# A nanobody against the chi subunit of DNA polymerase III

The starting design is a 112-residue nanobody that rests its CDR loops against two helical stretches of the target, DNA polymerase III subunit chi from Gammaproteobacteria. Every structure and outcome here is a computational prediction, untested by experiment.

Target sequence: MGASGYCRYCLESGRAERRNRTSRSAVDGIPAPGLMSKVSFYLLKQDQAVERYVFACRLCEKVFAQGLKVYIHTDTAEQAQYMDDLLWSFRPDSFLPHALIDTEIEEDVTIVIGHGEQHQPGYDVLINLGEEVPSFFSEYPRVAEIVTAADEEKQRGRQRWSSYKEAGAELESHQA

Starting nanobody: EVQLVESGGGLVQAGGSLRLSCVASGITISRANIAWYRQPPGNERDWVATILGGHTQYADSVKGRFTVSRDNAKNTLYLQMNSLEPEDTATYYCWDYAYEIWGQGTLVTVSS

Co-folded model of the target and the binder:
């Protein structure tokens, strides 16, 4: 390993990338091996967009306490950075090990945040903070959707619900 | 025990200014995620401003007139309110996102 920040060990240990299957077909409505994805919609009473991020922090705490791993999907690098900042400071007396996907991810990290088509296969929970259903959602056994009370958010939430339903996911909703 | 205590409310004329304080105990303000809300007489609580992950955001109705700031030495969050209007009359509360607690509120009355 040199001082350049490039690590051949990291490239040779890219086992997760070799196991990443982009061909799991929503066309057939059958998710990746195992049970089909269970998608939970959390319907918030508040209408401010930041409340999705706050709720995501609460979900991360719950999932971390269960010993499970979370991938958080955002639409942009700026949103991913915002989520990263928020997780850092969310509870002053506890720390949730997290990292941005485009950084070196330490072995104790259980929460990864990303945007675009790159994601963390093999994780237990996908939290979607994007506007669209991610193409890779079926690789996760559990998916969390968060919808504020704002009218535009509710409309986009209904569109995502329909997309999951067409893909054959098991859907449920919760008043949060 | 985690507590938030608001103060600094009072009677002020339209166009005036007022600074509200939210004093925290049991949490460290410099790292806290807190919102200001207000409840006009006979109405539900409305969101006013938030500091989350070091980022500040404001409701459209107060943007440019209200500013959130912190004094870490006093473990206090401030809401500086300028160019006050009668519509700003309300009981003002701070809310901590992590612990999900409210302060007791402080009343602001803006006379025309």
């Amino acid at each position: 390993m040199g001082a350049s920040g490039y690590c051949r060990y990291c490239l040779e240990s890219g086992r997760a990338e070799r196991r990443n299957r982009t061909s799991r077909s929503a066309v057939d409505g059958i998710p990746a091996p195992g049970l089909m994805s269970k998608v939970s919609f959390y319907l918030l009473k508040q209408d401010q967009a930041v409340e999705r991020y706050v709720f995501a922090c609460r979900l991360c705490e719950k999932v971390f306490a269960q010993g499970l791993k979370v991938y958080i999907h955002t639409d942009t690098a700026e949103q991913a950075q915002y989520m990263d900042d928020l997780l850092w400071s969310f509870r002053p007396d506890s720390f949730l090990p997290h990292a941005l996907i485009d950084t070196e991810i330490e072995e104790d990290v259980t929460i990864v945040i990303g945007h675009g088509e790159q994601h963390q296969p093999g994780y237990d929970v996908l939290i979607n903070l994007g506007e669209e259903v991610p193409s890779f959602f079926s690789e996760y056994p559990r998916v969390a959707e968060i919808v504020t009370a704002a009218d535009e958010e509710k409309q986009r939430g209904r569109q995502r619900w329909s997309s999951y339903k067409e893909a054959g996911a098991e859907l449920e909703s919760h008043q949060a | 025990e985690v507590q938030l205590v608001e103060s600094g409310g009072g009677l002020v004329q339209a166009g005036g200014s007022l600074r509200l304080s939210c004093v925290a105990s049991g949490i460290t303000i410099s790292r806290a995620n807190i919102a200001w809300y207000r409840q006009p007489p006979g109405n539900e609580r409305d969101w006013v401003a938030t500091i989350l992950g070091g980022h500040t955001q404001y409701a459209d109705s107060v943007k440019g007139r209200f500013t959130v700031s912190r004094d870490n030495a006093k473990n206090t969050l401030y809401l500086q309110m300028n160019s006050l209007e009668p519509e700003d009359t309300a009981t003002y509360y701070c809310w901590d996102y992590a612990y999900e607690i409210w302060g007791q509120g402080t009343l602001v009355t803006v006379s025309s």

Numbering is sequential along each chain, with no antibody scheme applied. In CDR2, the binder's L52 lies on a hydrophobic patch of target V50, V54 and L86, while its H55 meets target Y82 and hydrogen-bonds to D85. From CDR1, N33 hydrogen-bonds to the backbone of target S89. CDR3, from Y97 to E100, reaches target V54, R58, R91 and D93, and framework W47 leans on target Q48. Each candidate is built from the best design so far, the incumbent, and judged against it.

## The hydrophobic patch and the loops around it

The first candidate pairs L52I in CDR2 with Y97T in CDR3, and it is predicted to be a weaker binder than the start. In the incumbent, both residues touch target V54, and the backbone of Y97 hydrogen-bonds to target R58. The candidate has no reliable pose, so its new contacts are unknown, and this result cannot separate the two swaps. Neither is kept.

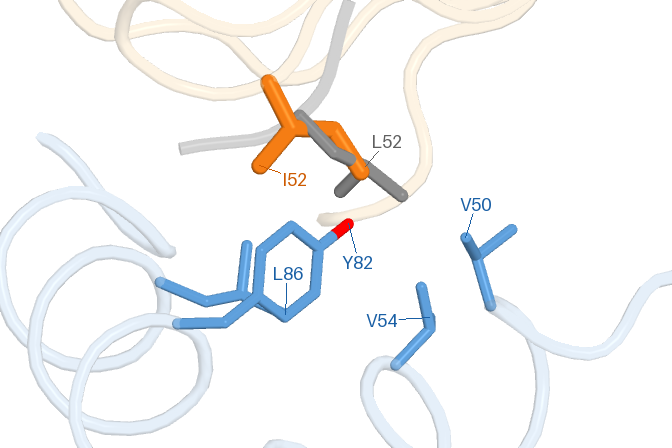
L52I is laid onto the earlier pose, with the old side chain gray, the new one orange, and target V50, V54, Y82 and L86 blue. Dashes in these pictures mark polar contacts in a single prediction; the text counts only contacts that most of the models share.

With I34M in CDR1, predicted affinity is lower than the incumbent's. I34 has no persistent contact with the target, and the methionine version cannot be placed with confidence, so contacts do not explain the loss. An effect on the nanobody's own packing is possible. I34 stays.

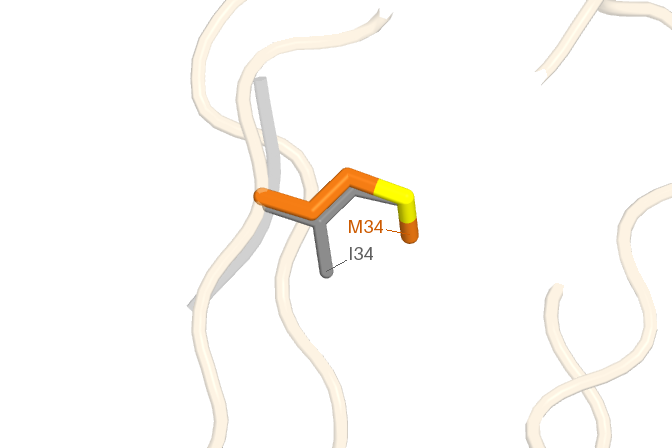
I34M is laid onto the earlier pose, with no target residue near enough to draw.

For Y97H, modelled affinity falls. The tyrosine lies against target V54, whereas the histidine candidate finds no dependable pose. Histidine keeps a ring, but a smaller and more polar one, which plausibly makes a poorer partner for a valine. The swap is dropped.

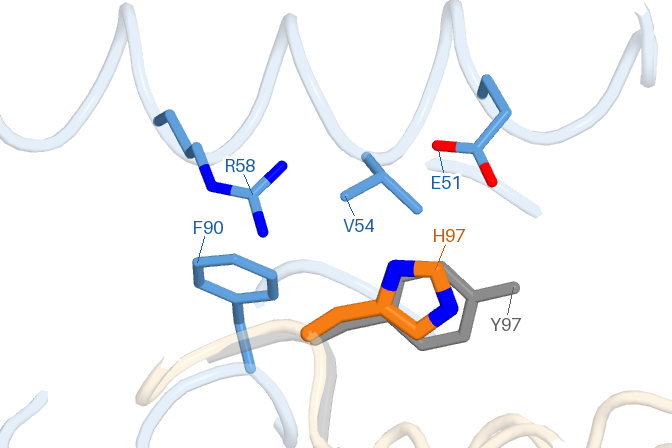
Y97H is overlaid on the earlier pose beside target E51, V54, R58 and F90.

Y97T, now on its own, is expected to impair binding. Threonine could in principle keep the backbone hydrogen bond to target R58, but it probably lacks the ring's reach across the helix, and no convincing pose emerges. Y97 stays. Since this swap is harmful alone, the first candidate tells us little about L52I.

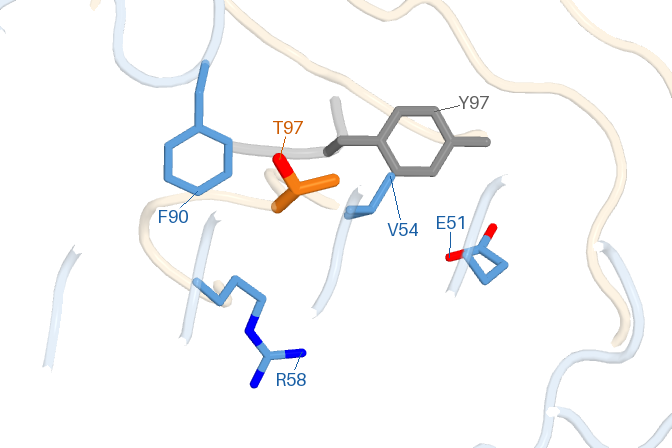
Y97T is shown with target E51, V54, R58 and F90.

Back in CDR2, L52K makes the nanobody a poorer binder in the prediction. Leucine covers target V50, V54 and L86, and with lysine the placement becomes uncertain. A likely reason is that this greasy patch offers a charged amine nothing in exchange for the water it would shed. L52 is retained.

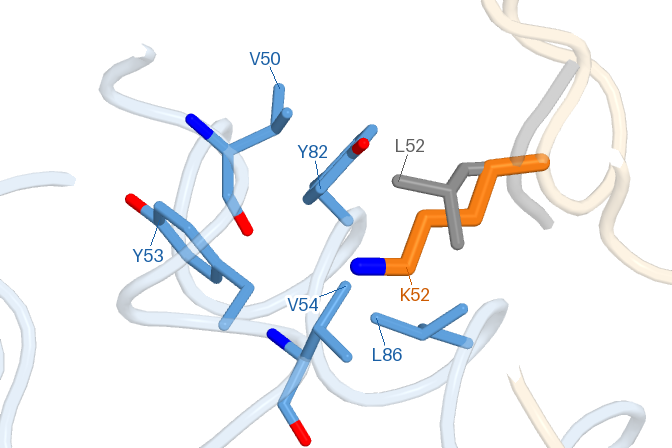
L52K is overlaid on the earlier pose among target V50, Y53, V54, Y82 and L86.

The N33L candidate, altered in CDR1, is predicted to be a stronger binder than the incumbent. It trades asparagine's hydrogen bond to the backbone of target S89 for leucine's packing against target V50 and L86, which suggests that covering the patch is worth more than that polar contact.

The neighbors adjust too. The backbone of binder R31 now hydrogen-bonds to target S89, binder L52 leaves target V54 and picks up Y82 and D85, and binder A98 loses its backbone hydrogen bond to target R91. N33L is carried forward.

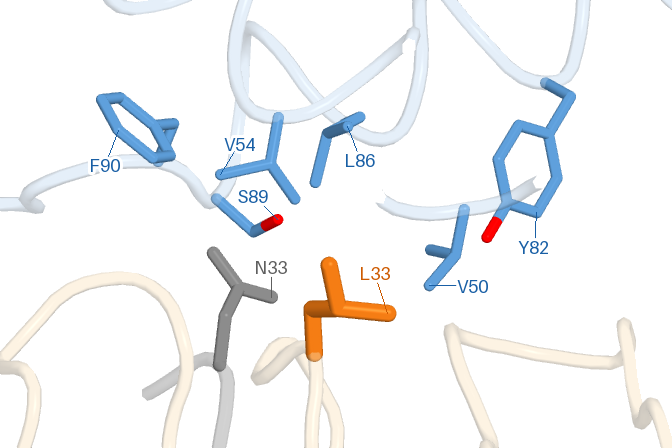
N33L is shown with target V50, V54, Y82, L86, S89 and F90.

With L52W, computed affinity is far lower than the new incumbent's. Leucine now fits against target Y82, D85 and L86, and the tryptophan candidate has no trustworthy pose. The indole may simply be too bulky for that space, hydrophobic though it is. The incumbent stands.

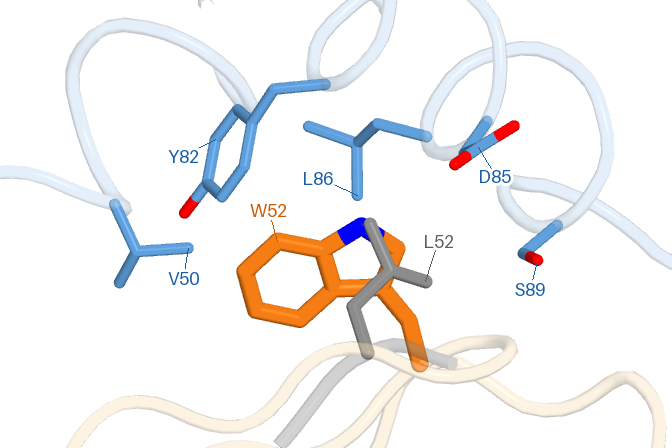
L52W is shown with target V50, Y82, D85, L86 and S89.

For L33W, predicted affinity drops. Leucine's fit against target V50 and L86 gives way to an uncertain placement. As at binder position 52, the natural inference is that a large, rigid ring is hard to accommodate on the patch. L33 remains.

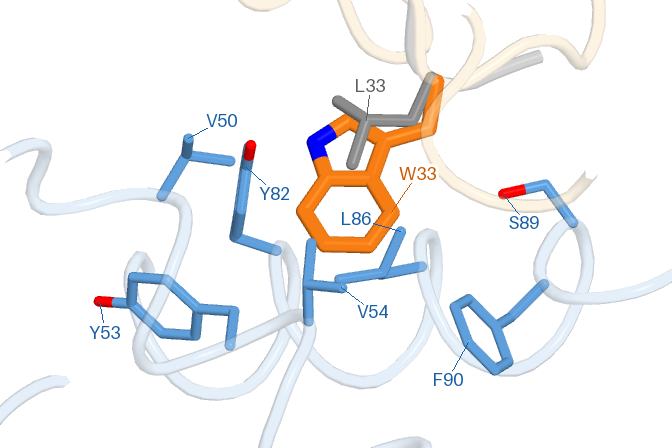
L33W is laid onto the earlier pose among target V50, Y53, V54, Y82, L86, S89 and F90.

## The target surface from D85 to P92

Y99M in CDR3 is expected to make little difference to binding. The tyrosine, which initially hydrogen-bonds to target D93, by now rests on the target's loop residue P92, and methionine finds no lasting partner. Binder R31 gains packing against target W88, while binder A98 loses its contact with target R91. Either these changes offset each other or the ring contributes little. The swap is not adopted.

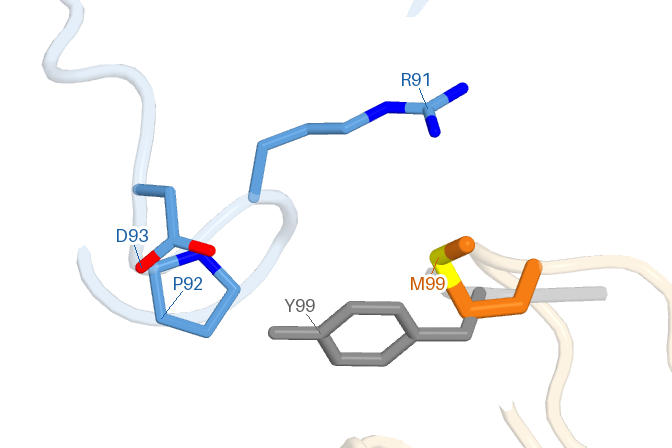
Y99M is shown with target R91, P92 and D93.

Next door, A98I makes the nanobody a better binder in the prediction. Alanine touches target F90 and R91; isoleucine keeps both and extends to target V54, which binder Y97 relinquishes. The larger, branched side chain seems to fill hydrophobic space between the two helical stretches that a methyl group cannot span. This candidate becomes the incumbent.

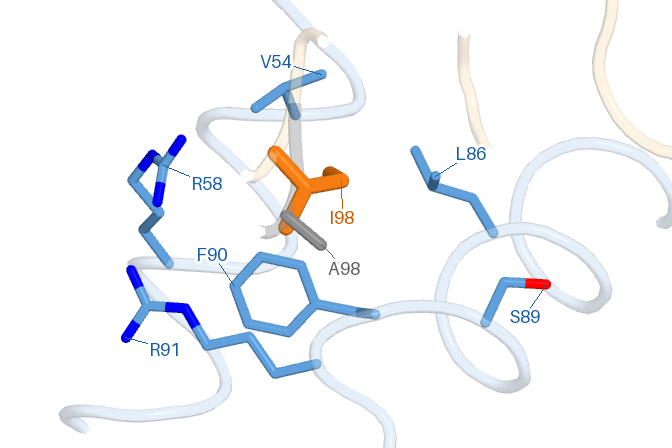
A98I is shown with target V54, R58, L86, S89, F90 and R91.

The next candidate combines G53K in CDR2 with Y99R in CDR3, and it is modelled as the stronger binder. Where glycine has no stable contact, lysine lies against target D85 and forms a salt bridge with it. At binder position 99, tyrosine now only grazes target P92, and arginine merely brushes target S89, F90 and P92. The salt bridge is the more visible explanation, but neither swap is tested alone, so the gain belongs to the pair. Both go forward.

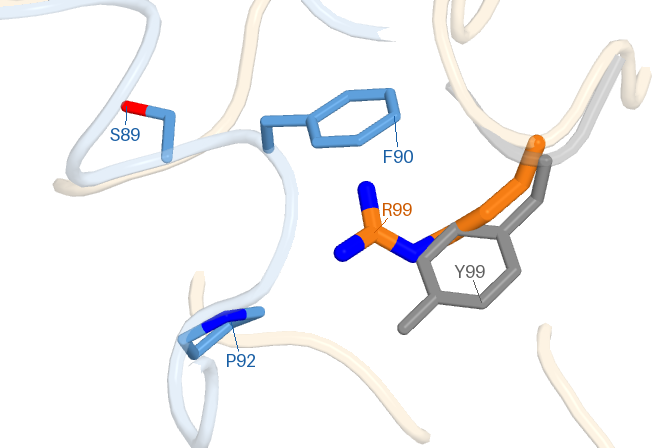
Y99R is shown with target S89, F90 and P92.

## The helix face at Y82 and L86

With L33H and L52Q together, predicted affinity is far lower. The two binder leucines share target L86, with L33 also on target V50 and L52 on target Y82 and D85. Their polar replacements leave no credible pose. Loss of hydrophobic cover is the likely cause, though the damage cannot be apportioned between the swaps. Both leucines stay.

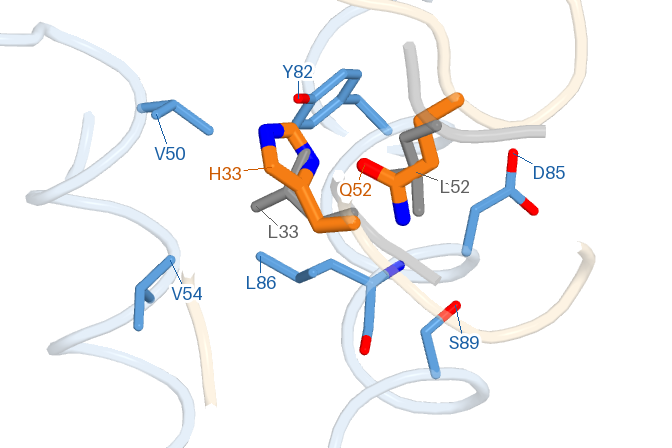
L33H and L52Q are overlaid on the earlier pose with target V50, V54, Y82, D85, L86 and S89.

For H55Y in CDR2, computed affinity rises. Histidine already sits against target Y82 and hydrogen-bonds to D85. Tyrosine does both and also packs against D85, a contact that binder L52 gives up. Meanwhile, binder Y97 recovers its backbone hydrogen bond to target R58. The larger ring probably covers more of the helix while still offering the carboxylate a donor. H55Y joins the incumbent.

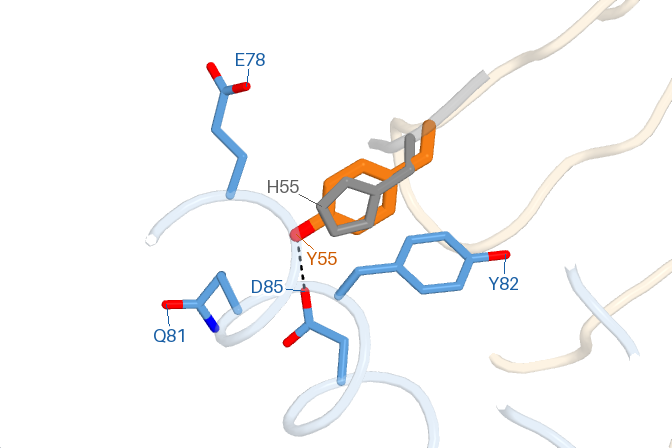
H55Y is shown with target E78, Q81, Y82 and D85.

## The helix from V50 to R58

E100R in CDR3 is expected to impair binding severely. The glutamate forms a salt bridge with target R58 in the starting design, but in the incumbent it only skims target Q46 and R58. Such light contact hardly explains so large a loss, and the candidate cannot be placed reliably. Repulsion between the new arginine and target R58 is a reasonable guess. E100 stays.

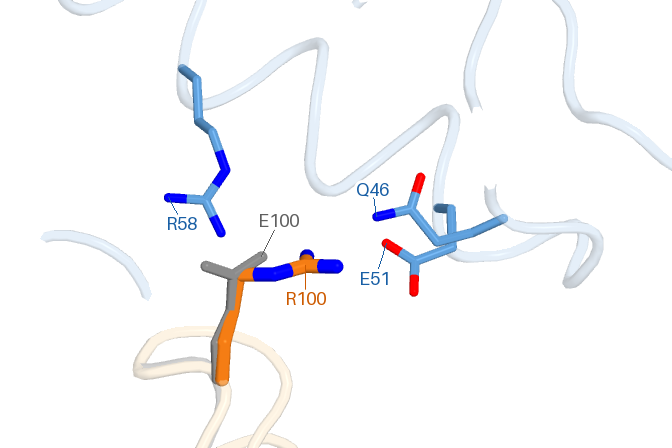
E100R is laid onto the earlier pose near target Q46, E51 and R58.

L33A makes the nanobody a much poorer binder in the prediction. Alanine scarcely reaches target V50 and L86, where leucine packs, and the pose shifts. Binder L52 loses target L86, and binder Y55 loses both its packing and its hydrogen bond with target D85. Binder R31 gains contact with target W88 and D85, including a salt bridge to the latter, but this apparently fails to compensate. L33, which seems to help seat CDR2, is kept.

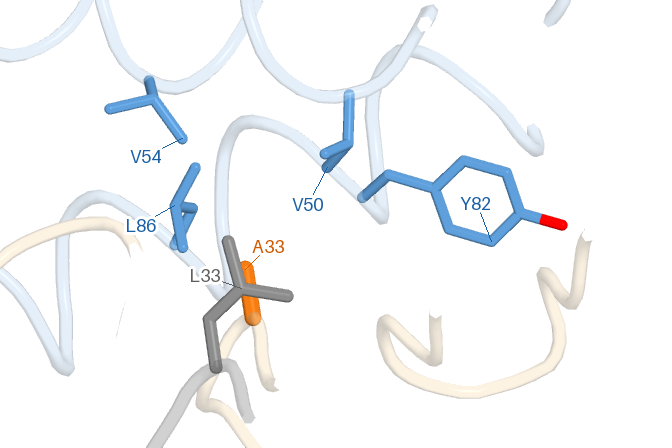
L33A is shown with target V50, V54, Y82 and L86.

The Y97D candidate is predicted to bind far more weakly than the incumbent. By now the tyrosine lies across target V50 and E51, with its backbone bonded to target R58. Aspartate removes the ring and puts a negative charge close to target E51. Repulsion probably compounds the loss of packing surface suspected with histidine and threonine. The swap is discarded.

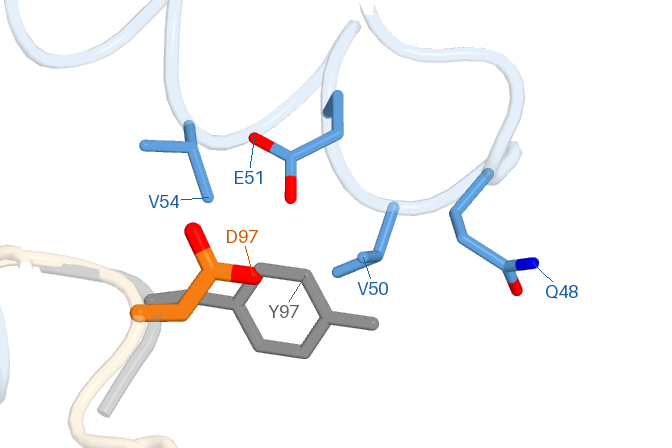
Y97D is shown with target Q48, V50, E51 and V54.

With L33A and I34M combined, modelled affinity is far lower than the incumbent's. Alanine again makes only glancing contact with target V50 and L86, and methionine, like the isoleucine it replaces, has no steady target partner. Binder L52 again loses target L86, and binder Y55 lets go of target D85. In return, binder R31 gains a salt bridge to target D85 and packing on W88, and binder T50 meets target V50. The picture resembles L33A alone, with no sign of rescue by I34M, and neither swap is kept.

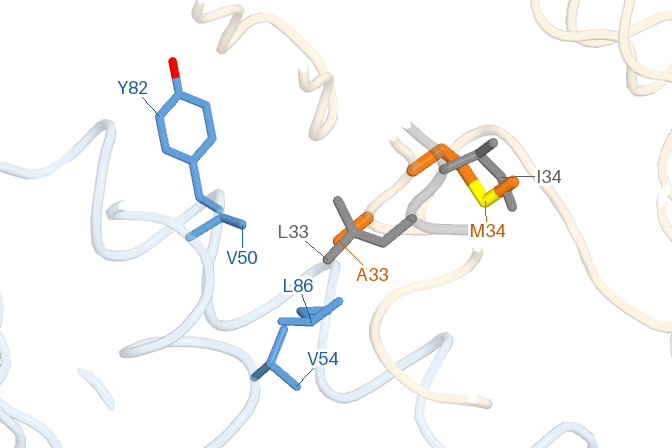
L33A and I34M are shown with target V50, V54, Y82 and L86.

## The whole interface

The best design overall carries N33L, G53K, H55Y, A98I and Y99R. It is predicted to bind far better than the start, and its interface is modelled with confidence.

Final nanobody: EVQLVESGGGLVQAGGSLRLSCVASGITISRALIAWYRQPPGNERDWVATILKGYTQYADSVKGRFTVSRDNAKNTLYLQMNSLEPEDTATYYCWDYIREIWGQGTLVTVSS

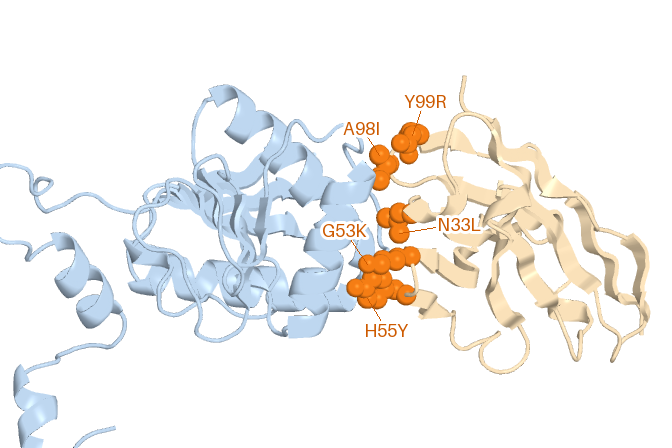
The final complex is shown with the target pale blue, the binder pale orange, and side chains that differ from the start as orange spheres.

The predictions favor a center of medium-sized aliphatic side chains: binder L33 on target V50 and L86, binder L52 on target Y82 and L86, and binder I98 on target F90. Tyrosines flank this center, with Y97 across target V50 and E51, and Y55 on target Y82 and hydrogen-bonded to D85.

Around them, the favored design satisfies the target's polar groups. Binder K53 forms a salt bridge with target D85, although its benefit is seen only together with Y99R. The backbones of binder Y97 and I98 hydrogen-bond to target R58, binder R31 hydrogen-bonds to target S89 and the backbone of W88, and framework W47 still rests on target Q48. Binder position 99 appears comparatively tolerant.

The predictions argue against tryptophan at binder position 33 or 52, a very small or polar residue at 33, and lysine at 52. They also disfavor smaller polar replacements for Y97, and methionine at 34 despite its lack of target contact. Like charges are best kept apart, which means no acid at binder position 97 beside target E51 and no arginine at position 100 near target R58.